Researcher: The surface this antibody Fv covers is a stretch of strands and adjoining loops on a SLAP domain-containing protein from Bacilli.

The target sequence is: MTQTLQFEAAWDKTIANKDREKIKQEFIRVKENLSKEEKIQFTTLGHAINHKGELLVTVLVHNTSNSDFTFHHDTIQYHANGELIAGHIFTIPRLVIEKETSIPWTFIFPKQQILKKEIPSNGVILINKTSISGGFPSSTTDR

The starting design is: VH: QVQLVQSGAEVKKPGSSVKVSCKASGGSFDIDAISWVRQAPGQGLEWMGSIDPKYGDTNYAQKFQGRVTITADESTSTAYMELSSLRSEDTAVYYCARRTAFAMDHWGQGTLVTVSS VL: DIQMTQSPSSVSASVGDRVTITCRASQGVNSFLNWYQQKPGKAPKLLIYAAKNLQSGVPSRFSGSGSGTDFTLTISSLQPEDFATYYCQQYYYGITFGQGTKVEIK

Modelled complex:
């Protein structure tokens, strides 16, 4: 399995070289230990609160499967220290993650979807497997 | 503050269709999904499908694929569930619920649909 | 589909009893597991979300635990208003409910 790193077009145009190199180094660090059993996996790169009080969680999204992946009505949760911190349902049609490709992304959790005042830095992203299980909602044979 | 109010009970003949409405009030018709869950008399809960009102995206349980259509109208903050080709075993209470990233935390009052000849 | 199996199907109990209901998933669901209470003629009411998080307004005698495939709802001291049917619900892969556990007065 040959995992590659890509940047979404808008990200690629705007990311500072310092941040690009940090992401490349983190990808190299983790790529050999990615699970072959999980189709979609996440490596947390960091988080921030913006001026609207929204929680921004930046991750590497790893598609280790043999098919393209898109977020469609997927429940995403941010957990830290065994606690649920935030959750949101995401549909991101412009983000297509090609087979065997990792890509950085920032999930933005609206203020009202944040359940804790204090946000630990060591959190993880969890996803329900509706999109991973072989199709998007338009398929009647999705398992 | 979110409240979900459903349309009234219906009596239908086999082979017909029913369309149940679910109007949200007391908040934004929002970034969360509206789900439809039914319960036949004396039976458990059965998820039928969901819609993301903002994007119009739907997700249906396999059992109901092809018979159920879920829609939403943002301008009236109303979701709809239409079930076609009704049979007697479709007699149930039909609930709408707001599904957040965490749970179905607000439920409508339910709509009894009776299918009898 | 992920099948959710609840045990027991019913329990007969007295006020003050500790009641434990289990829910087993046919495959792992991480912490994407909720518990609902339903009284006759009423819509379900959310009790526990993400396996162990108590919904606002739910009494602290309710607690949830577990992850993966095995989950437990506990009522530490049963009250008269707790006689109801309880459902687990997974949302890891699609949405499915357990068949329900009826808690009845002894």
């Amino acid at each position: 399995m040959t995992q590659t790193l890509q940047f979404e077009a808008a990200w690629d145009k705007t990311i500072a070289n310092k941040d690009r190199e940090k992401i490349k180094q983190e990808f190299i660090r983790v790529k050999e230990n990615l699970s072959k059993e999980e189709k979609i996996q996440f490596t947390t790169l960091g988080h921030a609160i913006n001026h609207k009080g929204e929680l921004l969680v930046t991750v590497l999204v790893h598609n280790t499967s043999n098919s393209d992946f898109t977020f469609h009505h997927d429940t995403i949760q941010y957990h830290a220290n065994g606690e649920l911190i935030a959750g949101h349902i995401f549909t991101i049609p412009r983000l297509v993650i090609e087979k065997e490709t990792s890509i950085p992304w920032t999930f933005i959790f609206p203020k009202q979807q944040i359940l804790k005042k204090e946000i630990p830095s060591n959190g993880v992203i969890l996803i329900n497997k509706t999109s991973i299980s072989g199709g998007f909602p338009s398929s009647t044979t999705d398992r | 503050q979110v409240q979900l109010v459903q349309s009234g009970a219906e009596v239908k003949k086999p082979g017909s269709s029913v369309k149940v409405s679910c109007k949200a009030s007391g908040g934004s018709f929002d970034i969360d999904a509206i789900s439809w869950v039914r319960q036949a008399p004396g039976q458990g809960l059965e998820w039928m499908g969901s819609i993301d009102p903002k994007y119009g995206d739907t997700n249906y349980a396999q059992k109901f694929q092809g018979r159920v259509t879920i829609t939403a109208d943002e301008s009236t903050s109303t979701a709809y569930m239409e079930l076609s080709s009704l049979r007697s075993e479709d007699t149930a209470v039909y609930y709408c619920a707001r599904r957040t990233a965490f749970a179905m935390d607000h439920w409508g009052q339910g709509t009894l649909v009776t299918v009898s000849s | 589909d992920i099948q959710m199996t609840q045990s027991p199907s019913s329990v007969s109990a007295s006020v003050g009893d500790r009641v434990t209901i289990t829910c087993r998933a046919s495959q792992g669901v991480n912490s994407f597991l909720n518990w609902y209470q339903q009284k006759p003629g009423k819509a379900p009411k959310l009790l526990i979300y993400a396996a162990k998080n108590l919904q606002s307004g739910v009494p602290s005698r309710f607690s949830g635990s577990g992850s993966g495939t095995d989950f437990t709802l506990t009522i530490s001291s049963l009250q008269p208003e707790d006689f109801a049917t309880y459902y687990c619900q997974q949302y890891y892969y699609g949405i499915t409910f357990g068949q329900g556990t009826k808690v009845e007065i002894k």

How does it sit there?

Modeller: The structures and binding effects are computed, not measured, and may be mistaken. Numbering is sequential along each chain; binder residues carry VH or VL, and the rest are the target's. VH Phe102 in CDR-H3 lies on Leu84, Ala86, Gly87 and Leu115, while VL Phe32 in CDR-L1 covers Gln77, Leu126, Ile127 and Asn128. CDR-H2 meets His72 and His73, and CDR-L3 runs alongside Lys129.

Researcher: How do VH D32N and VH R99L affect the bound state?

Modeller: It is predicted to be stabilised, and this candidate becomes the current lead. In CDR-H3, VH Arg99 hydrogen-bonds to Thr75, whereas leucine only grazes Ile89. In CDR-H1, VH residue 32 brushes Gln113 either way. Shedding charge near a partly nonpolar surface may help, but neither edit can be credited alone.

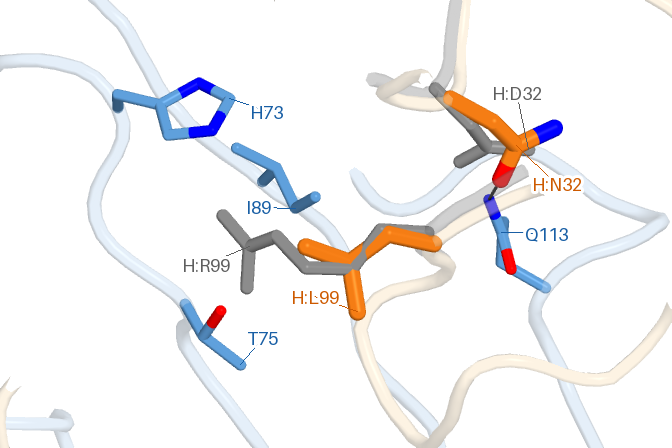
VH R99L and VH D32N with His73, Thr75, Ile89 and Gln113, showing old side chains in gray, new ones in orange and target residues in blue. These views use one predicted model apiece and draw its polar contacts as dashes; the description keeps to bonds found in a majority of the models.

Researcher: Are VL Y49R and VL Y92A deleterious to binding?

Modeller: Yes, severely so in the prediction. The framework's VL Tyr49 rests on Leu84 and Leu115, and VL Tyr92 in CDR-L3 lies against Lys129, their backbones hydrogen-bonded. The candidate has no reliable modelled placement, so its new contacts are unknown. Arginine plausibly suits those leucines poorly.

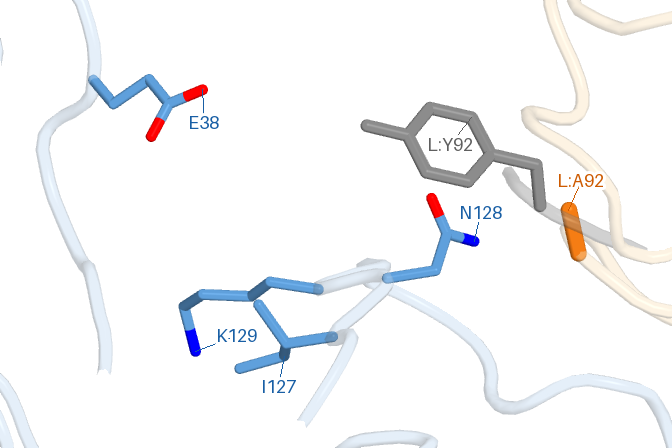
VL Y92A with target Ile127, Asn128 and Lys129.

Researcher: Is the candidate with VH F102L and VL Y93Q worth pursuing?

Modeller: No, it is expected to bind far worse. VH Leu102 keeps Leu84 but loses Ala86, Gly87 and Leu115, suggesting that leucine cannot span the patch as the ring does. In CDR-L3, VL Gln93 stays on Lys129 but gives up the tyrosine's contact with Thr130.

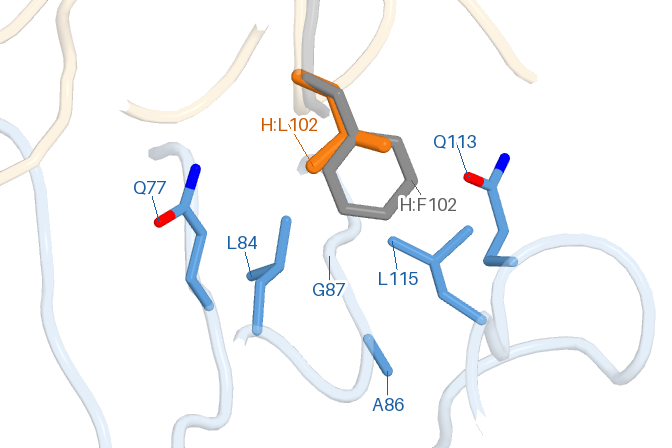
VH F102L with target Leu84, Ala86, Gly87 and Leu115.

Researcher: Is the binder improved by VH N32D and VH A101P?

Modeller: It appears not; predicted binding worsens. VH Asp32 turns a faint contact with Gln113 into a hydrogen bond. VH Pro101 in CDR-H3 retains alanine's backbone bond to Gln77 and its packing against Gly87 and His88, adding Ile89 and Gln113. The binder shifts, and these apparent gains don't explain the decline.

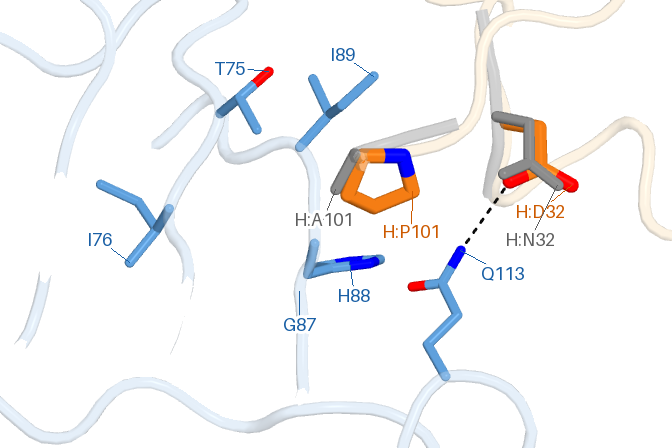
VH A101P and VH N32D with target Gly87, His88, Ile89 and Gln113.

Researcher: What do VH A33L and VL Y91D do to the bound state?

Modeller: They stabilise it in the model, and both join the current lead. In CDR-H1, VH Ala33 hardly reaches His73 and Ile89, while leucine settles against Ile89 and Ile132. VL Asp91 in CDR-L3 loses tyrosine's hydrogen bond to Gln77 but keeps the backbone bond to Asn128. The binder repositions, and His73 gains hydrogen bonds from VH Asp52 and VH Asp57, plus packing from VH Tyr55. Together these may outweigh the lost bond.

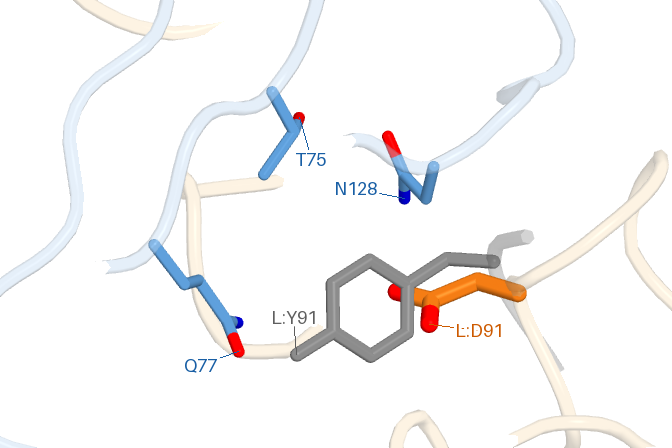
VL Y91D with target Thr75, Gln77 and Asn128.

Researcher: Do VH I31F and VL Y92I harm binding?

Modeller: Yes, they are predicted to. VH Phe31 in CDR-H1 presses on His88 and Pro110, where isoleucine only skims His88 and Ile89. VL Ile92 preserves the Asn128 contact and the backbone bond to Lys129. The cost may lie elsewhere: VH Asp57 loses its bond to His73, and VH Asn59 lets go of Ser131.

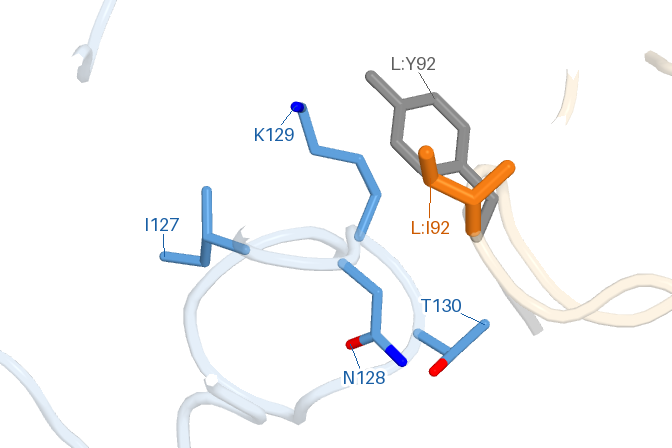
VL Y92I with target Asn128, Lys129 and Thr130.

Researcher: Does VL F32P with VL Y93R merit pursuing?

Modeller: No, computed binding is much weaker. Proline reduces the broad coverage of VL Phe32 to a glancing contact with Gln77. VL Arg93 still lies against Lys129, but now sets like charges together. Both could hurt, and the binder moves, losing contacts from CDR-H2 to His73 while gaining some elsewhere.

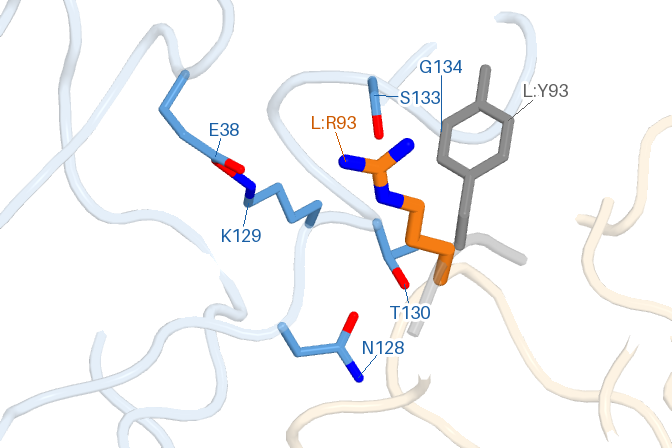
VL Y93R with target Asn128, Lys129, Thr130 and Ser133.

Researcher: Do VH N32D and VL N30Y improve the binder?

Modeller: Apparently not; modelled binding declines. VH Asn32 grazes Ile89 and VL Asn30 in CDR-L1 rests on Leu126, but neither replacement holds a steady contact. The binder also shifts, giving up contacts with Ile132 and His73, which may add to the cost.

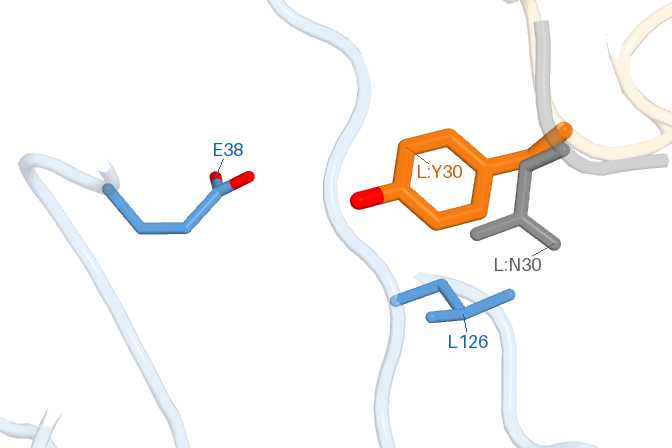
VL N30Y with target Glu38 and Leu126.

Researcher: How would you characterise the impact of VH D57E and VL Y92N on the bound state?

Modeller: Its predicted stability is about the same, so the current lead stays. In CDR-H2, VH Asp57 hydrogen-bonds to His72 and His73, whereas the longer glutamate holds only His72. VL Asn92 loses the Asn128 packing but keeps the backbone bond to Lys129. As the binder moves, further contacts with His73 and Ile132 go, perhaps offset by VL Asn53 meeting Leu84.

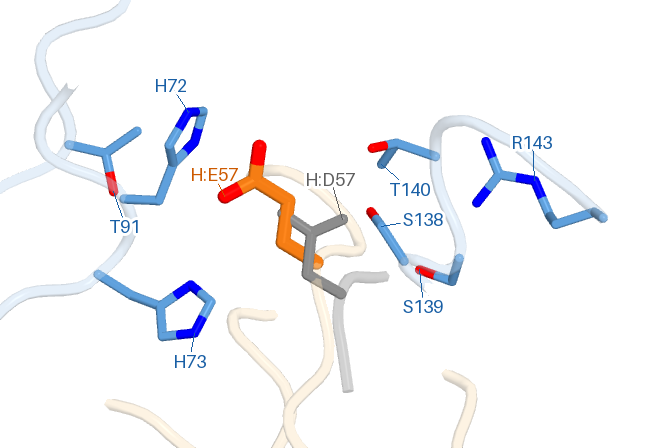
VH D57E with target His72 and His73.

Researcher: Is VL S31K with VL Y92L deleterious?

Modeller: Yes, the predicted loss is large. In CDR-L1, VL Ser31 brushes His79 and Leu126, and lysine brushes His79 and Gly82. VL Leu92 keeps tyrosine's contacts and adds a backbone bond to Thr130. VH Leu33 trades Ile132 for His73, and VH Tyr55 and VH Asp57 lose interactions with His73. Similar losses accompany the previous, neutral candidate, so the size of this drop is unexplained.

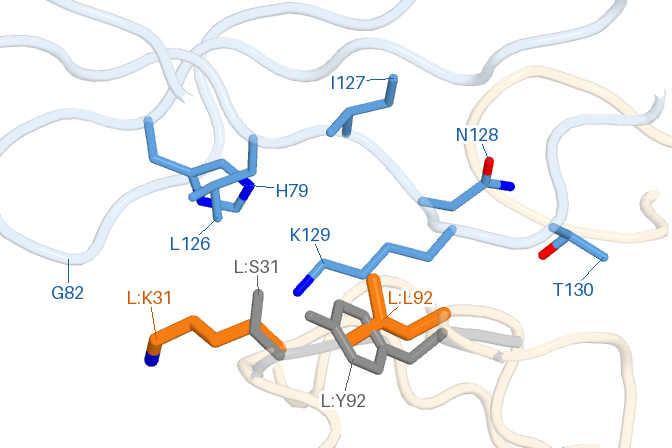
VL Y92L and VL S31K with target His79, Gly82, Asn128, Lys129 and Thr130.

Researcher: Is VH T58A with VH A103G worth pursuing?

Modeller: Yes, it is expected to bind better and becomes the current lead. In CDR-H2, VH Thr58 skims Ile132, while alanine lightly meets His72, His73 and Pro137 through Ser139. VH residue 103 in CDR-H3 has no lasting contact before or after. The smaller residues may act indirectly, letting the binder resettle: VH Leu33 moves from Ile132 to His73, VH Asn59 hydrogen-bonds to His73, and VH Phe102 reaches Gln113. His73 does lose its bond from VH Asp52 and packing from VH Tyr55.

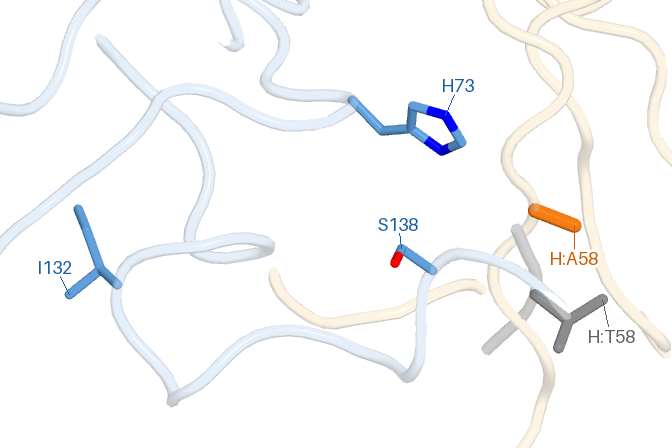
VH T58A with target His73, Ile132 and Ser138.

Researcher: Is the binder better with VH L33N and VH F102Y?

Modeller: It seems not; computed binding worsens. VH Asn33 replaces leucine's packing against His73 and Ile89 with a hydrogen bond to His73. VH Tyr102 bonds to the backbones of Gly87 and Gln113 but loses Ala86. Polar groups must shed water to bind, so these bonds may not repay the lost nonpolar contact.

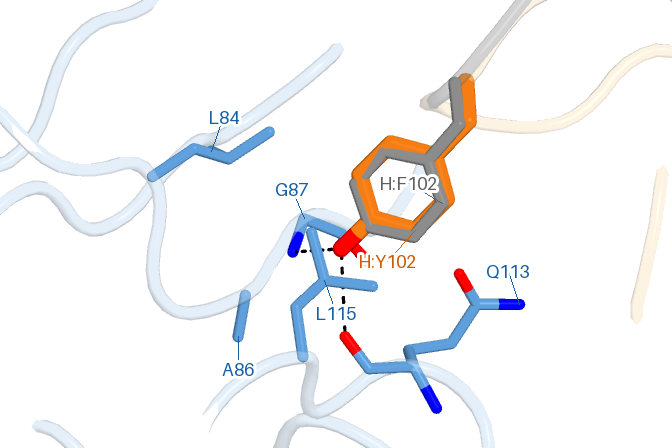
VH F102Y with target Leu84, Ala86, Gly87, Gln113 and Leu115.

Researcher: How does the bound state respond to VL N30D and VL F32L?

Modeller: It is predicted to be destabilised. VL Phe32 now spans Thr75, Gln77, Leu126, Ile127 and Asn128, of which leucine retains only Asn128. VL Asp30 loses asparagine's faint touch on Leu126, and CDR-L3 exchanges some contact with Lys129 for Thr130. Losing the ring's flat face is a likely cause, though it isn't isolated.

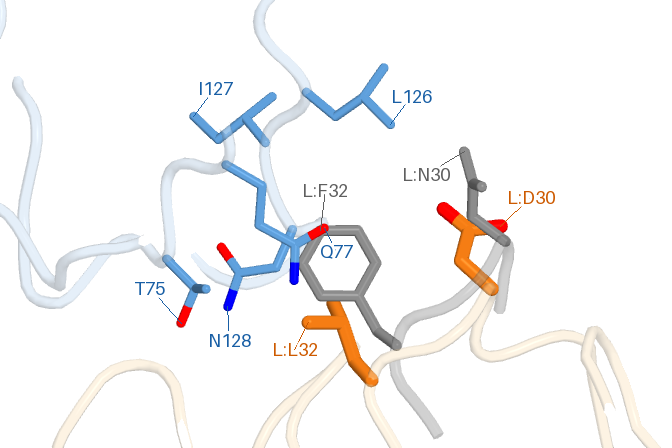
VL F32L and VL N30D with target Thr75, Gln77, Leu126, Ile127 and Asn128.

Researcher: Are VH L99V and VL F32V detrimental to binding?

Modeller: Yes, strongly, according to the prediction. VH Leu99 now sits against Ile89, which the shorter valine scarcely reaches, and VL Val32 keeps only Asn128. The binder shifts, and a new backbone bond from VL Tyr92 to Thr130 apparently cannot make up for thinner packing on both chains.

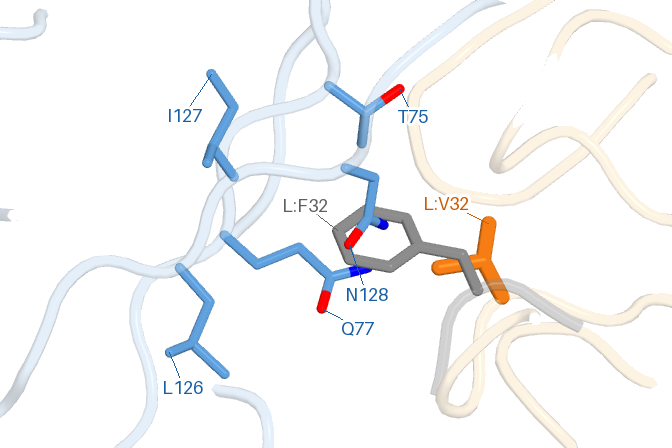
VL F32V with target Thr75, Gln77, Leu126, Ile127 and Asn128.

Researcher: Is the candidate with VH I31S and VL D91M worth taking further?

Modeller: Not for binding, which is predicted to be essentially unchanged, so neither edit is kept. VH residue 31 only grazes His88 either way. VL Met91 keeps aspartate's backbone bond to Asn128, and VL Ser31 gains a hydrogen bond to Gln77. Both replaced side chains probably contribute little.

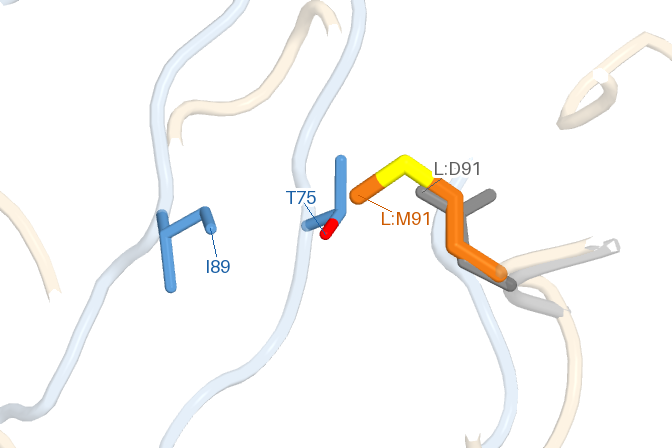
VL D91M with target Thr75 and Ile89.

Researcher: Is the binder improved by VH T100F and VL N53R?

Modeller: It appears not; modelled binding falls sharply. VH Phe100 in CDR-H3 leans on Gln113, which threonine only brushes. In CDR-L2, VL Asn53 skims Leu84, whereas arginine brings positive charge near Lys116. Repulsion may explain why VL Tyr49 leaves Leu84 and VL Lys52 loses its bond to the Gly82 backbone.

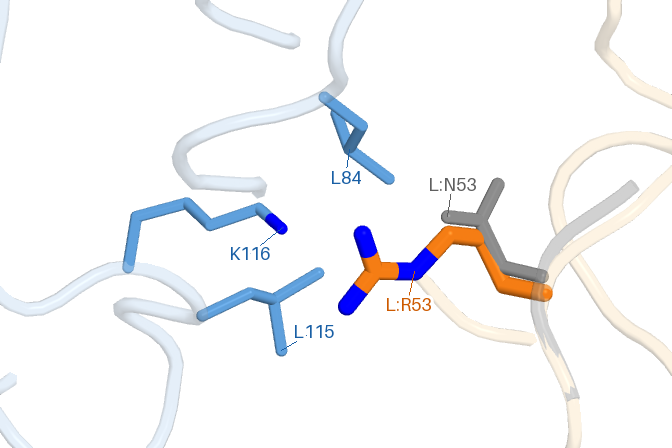
VL N53R with target Leu84, Leu115 and Lys116.

Researcher: Which design comes out best overall?

Modeller: The one carrying VH D32N, A33L, T58A, R99L and A103G, with VL Y91D. It is predicted to bind far better than the start, and its interface is modelled with confidence.

Its sequence is: VH: QVQLVQSGAEVKKPGSSVKVSCKASGGSFDINLISWVRQAPGQGLEWMGSIDPKYGDANYAQKFQGRVTITADESTSTAYMELSSLRSEDTAVYYCARLTAFGMDHWGQGTLVTVSS VL: DIQMTQSPSSVSASVGDRVTITCRASQGVNSFLNWYQQKPGKAPKLLIYAAKNLQSGVPSRFSGSGSGTDFTLTISSLQPEDFATYYCQQDYYGITFGQGTKVEIK

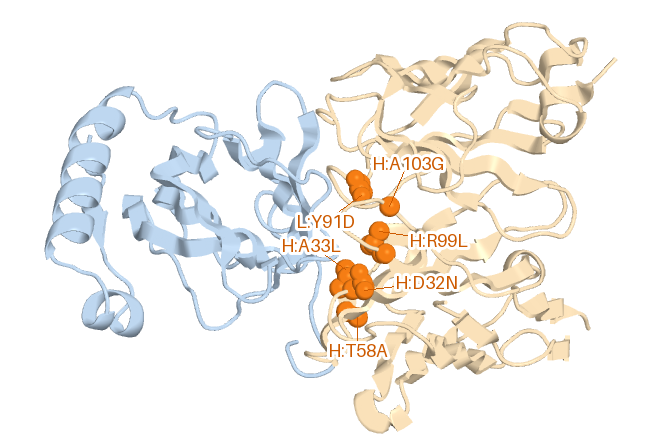
The whole final complex, with the target pale blue, the binder pale orange and side chains that differ from the start as orange spheres.

Researcher: What does this target want from a binder?

Modeller: The edits come in pairs, so single-position preferences are inferences. The predictions favour phenylalanine at VH 102, over Leu84, Ala86, Gly87 and Leu115, and at VL 32, over Gln77 and Leu126 through Asn128. They favour leucine at VH 33 and VH 99 around Ile89, with small residues at VH 58 and VH 103. Polar VH Asp57 and VH Asn59 supply hydrogen bonds at the His72 and His73 patch, while VL Tyr49 covers Leu84 and Leu115.

CDR-L3 holds Asn128 and Lys129 partly through its backbone. VL 91 accepts aspartate or methionine, but at VL 92 only the asparagine candidate matches tyrosine, and both candidates replacing VL Tyr93 fare much worse. The predictions argue against shrinking either phenylalanine, restoring aspartate at VH 32, placing arginine beside Lys116 or Lys129, and trading nonpolar packing for extra hydrogen bonds.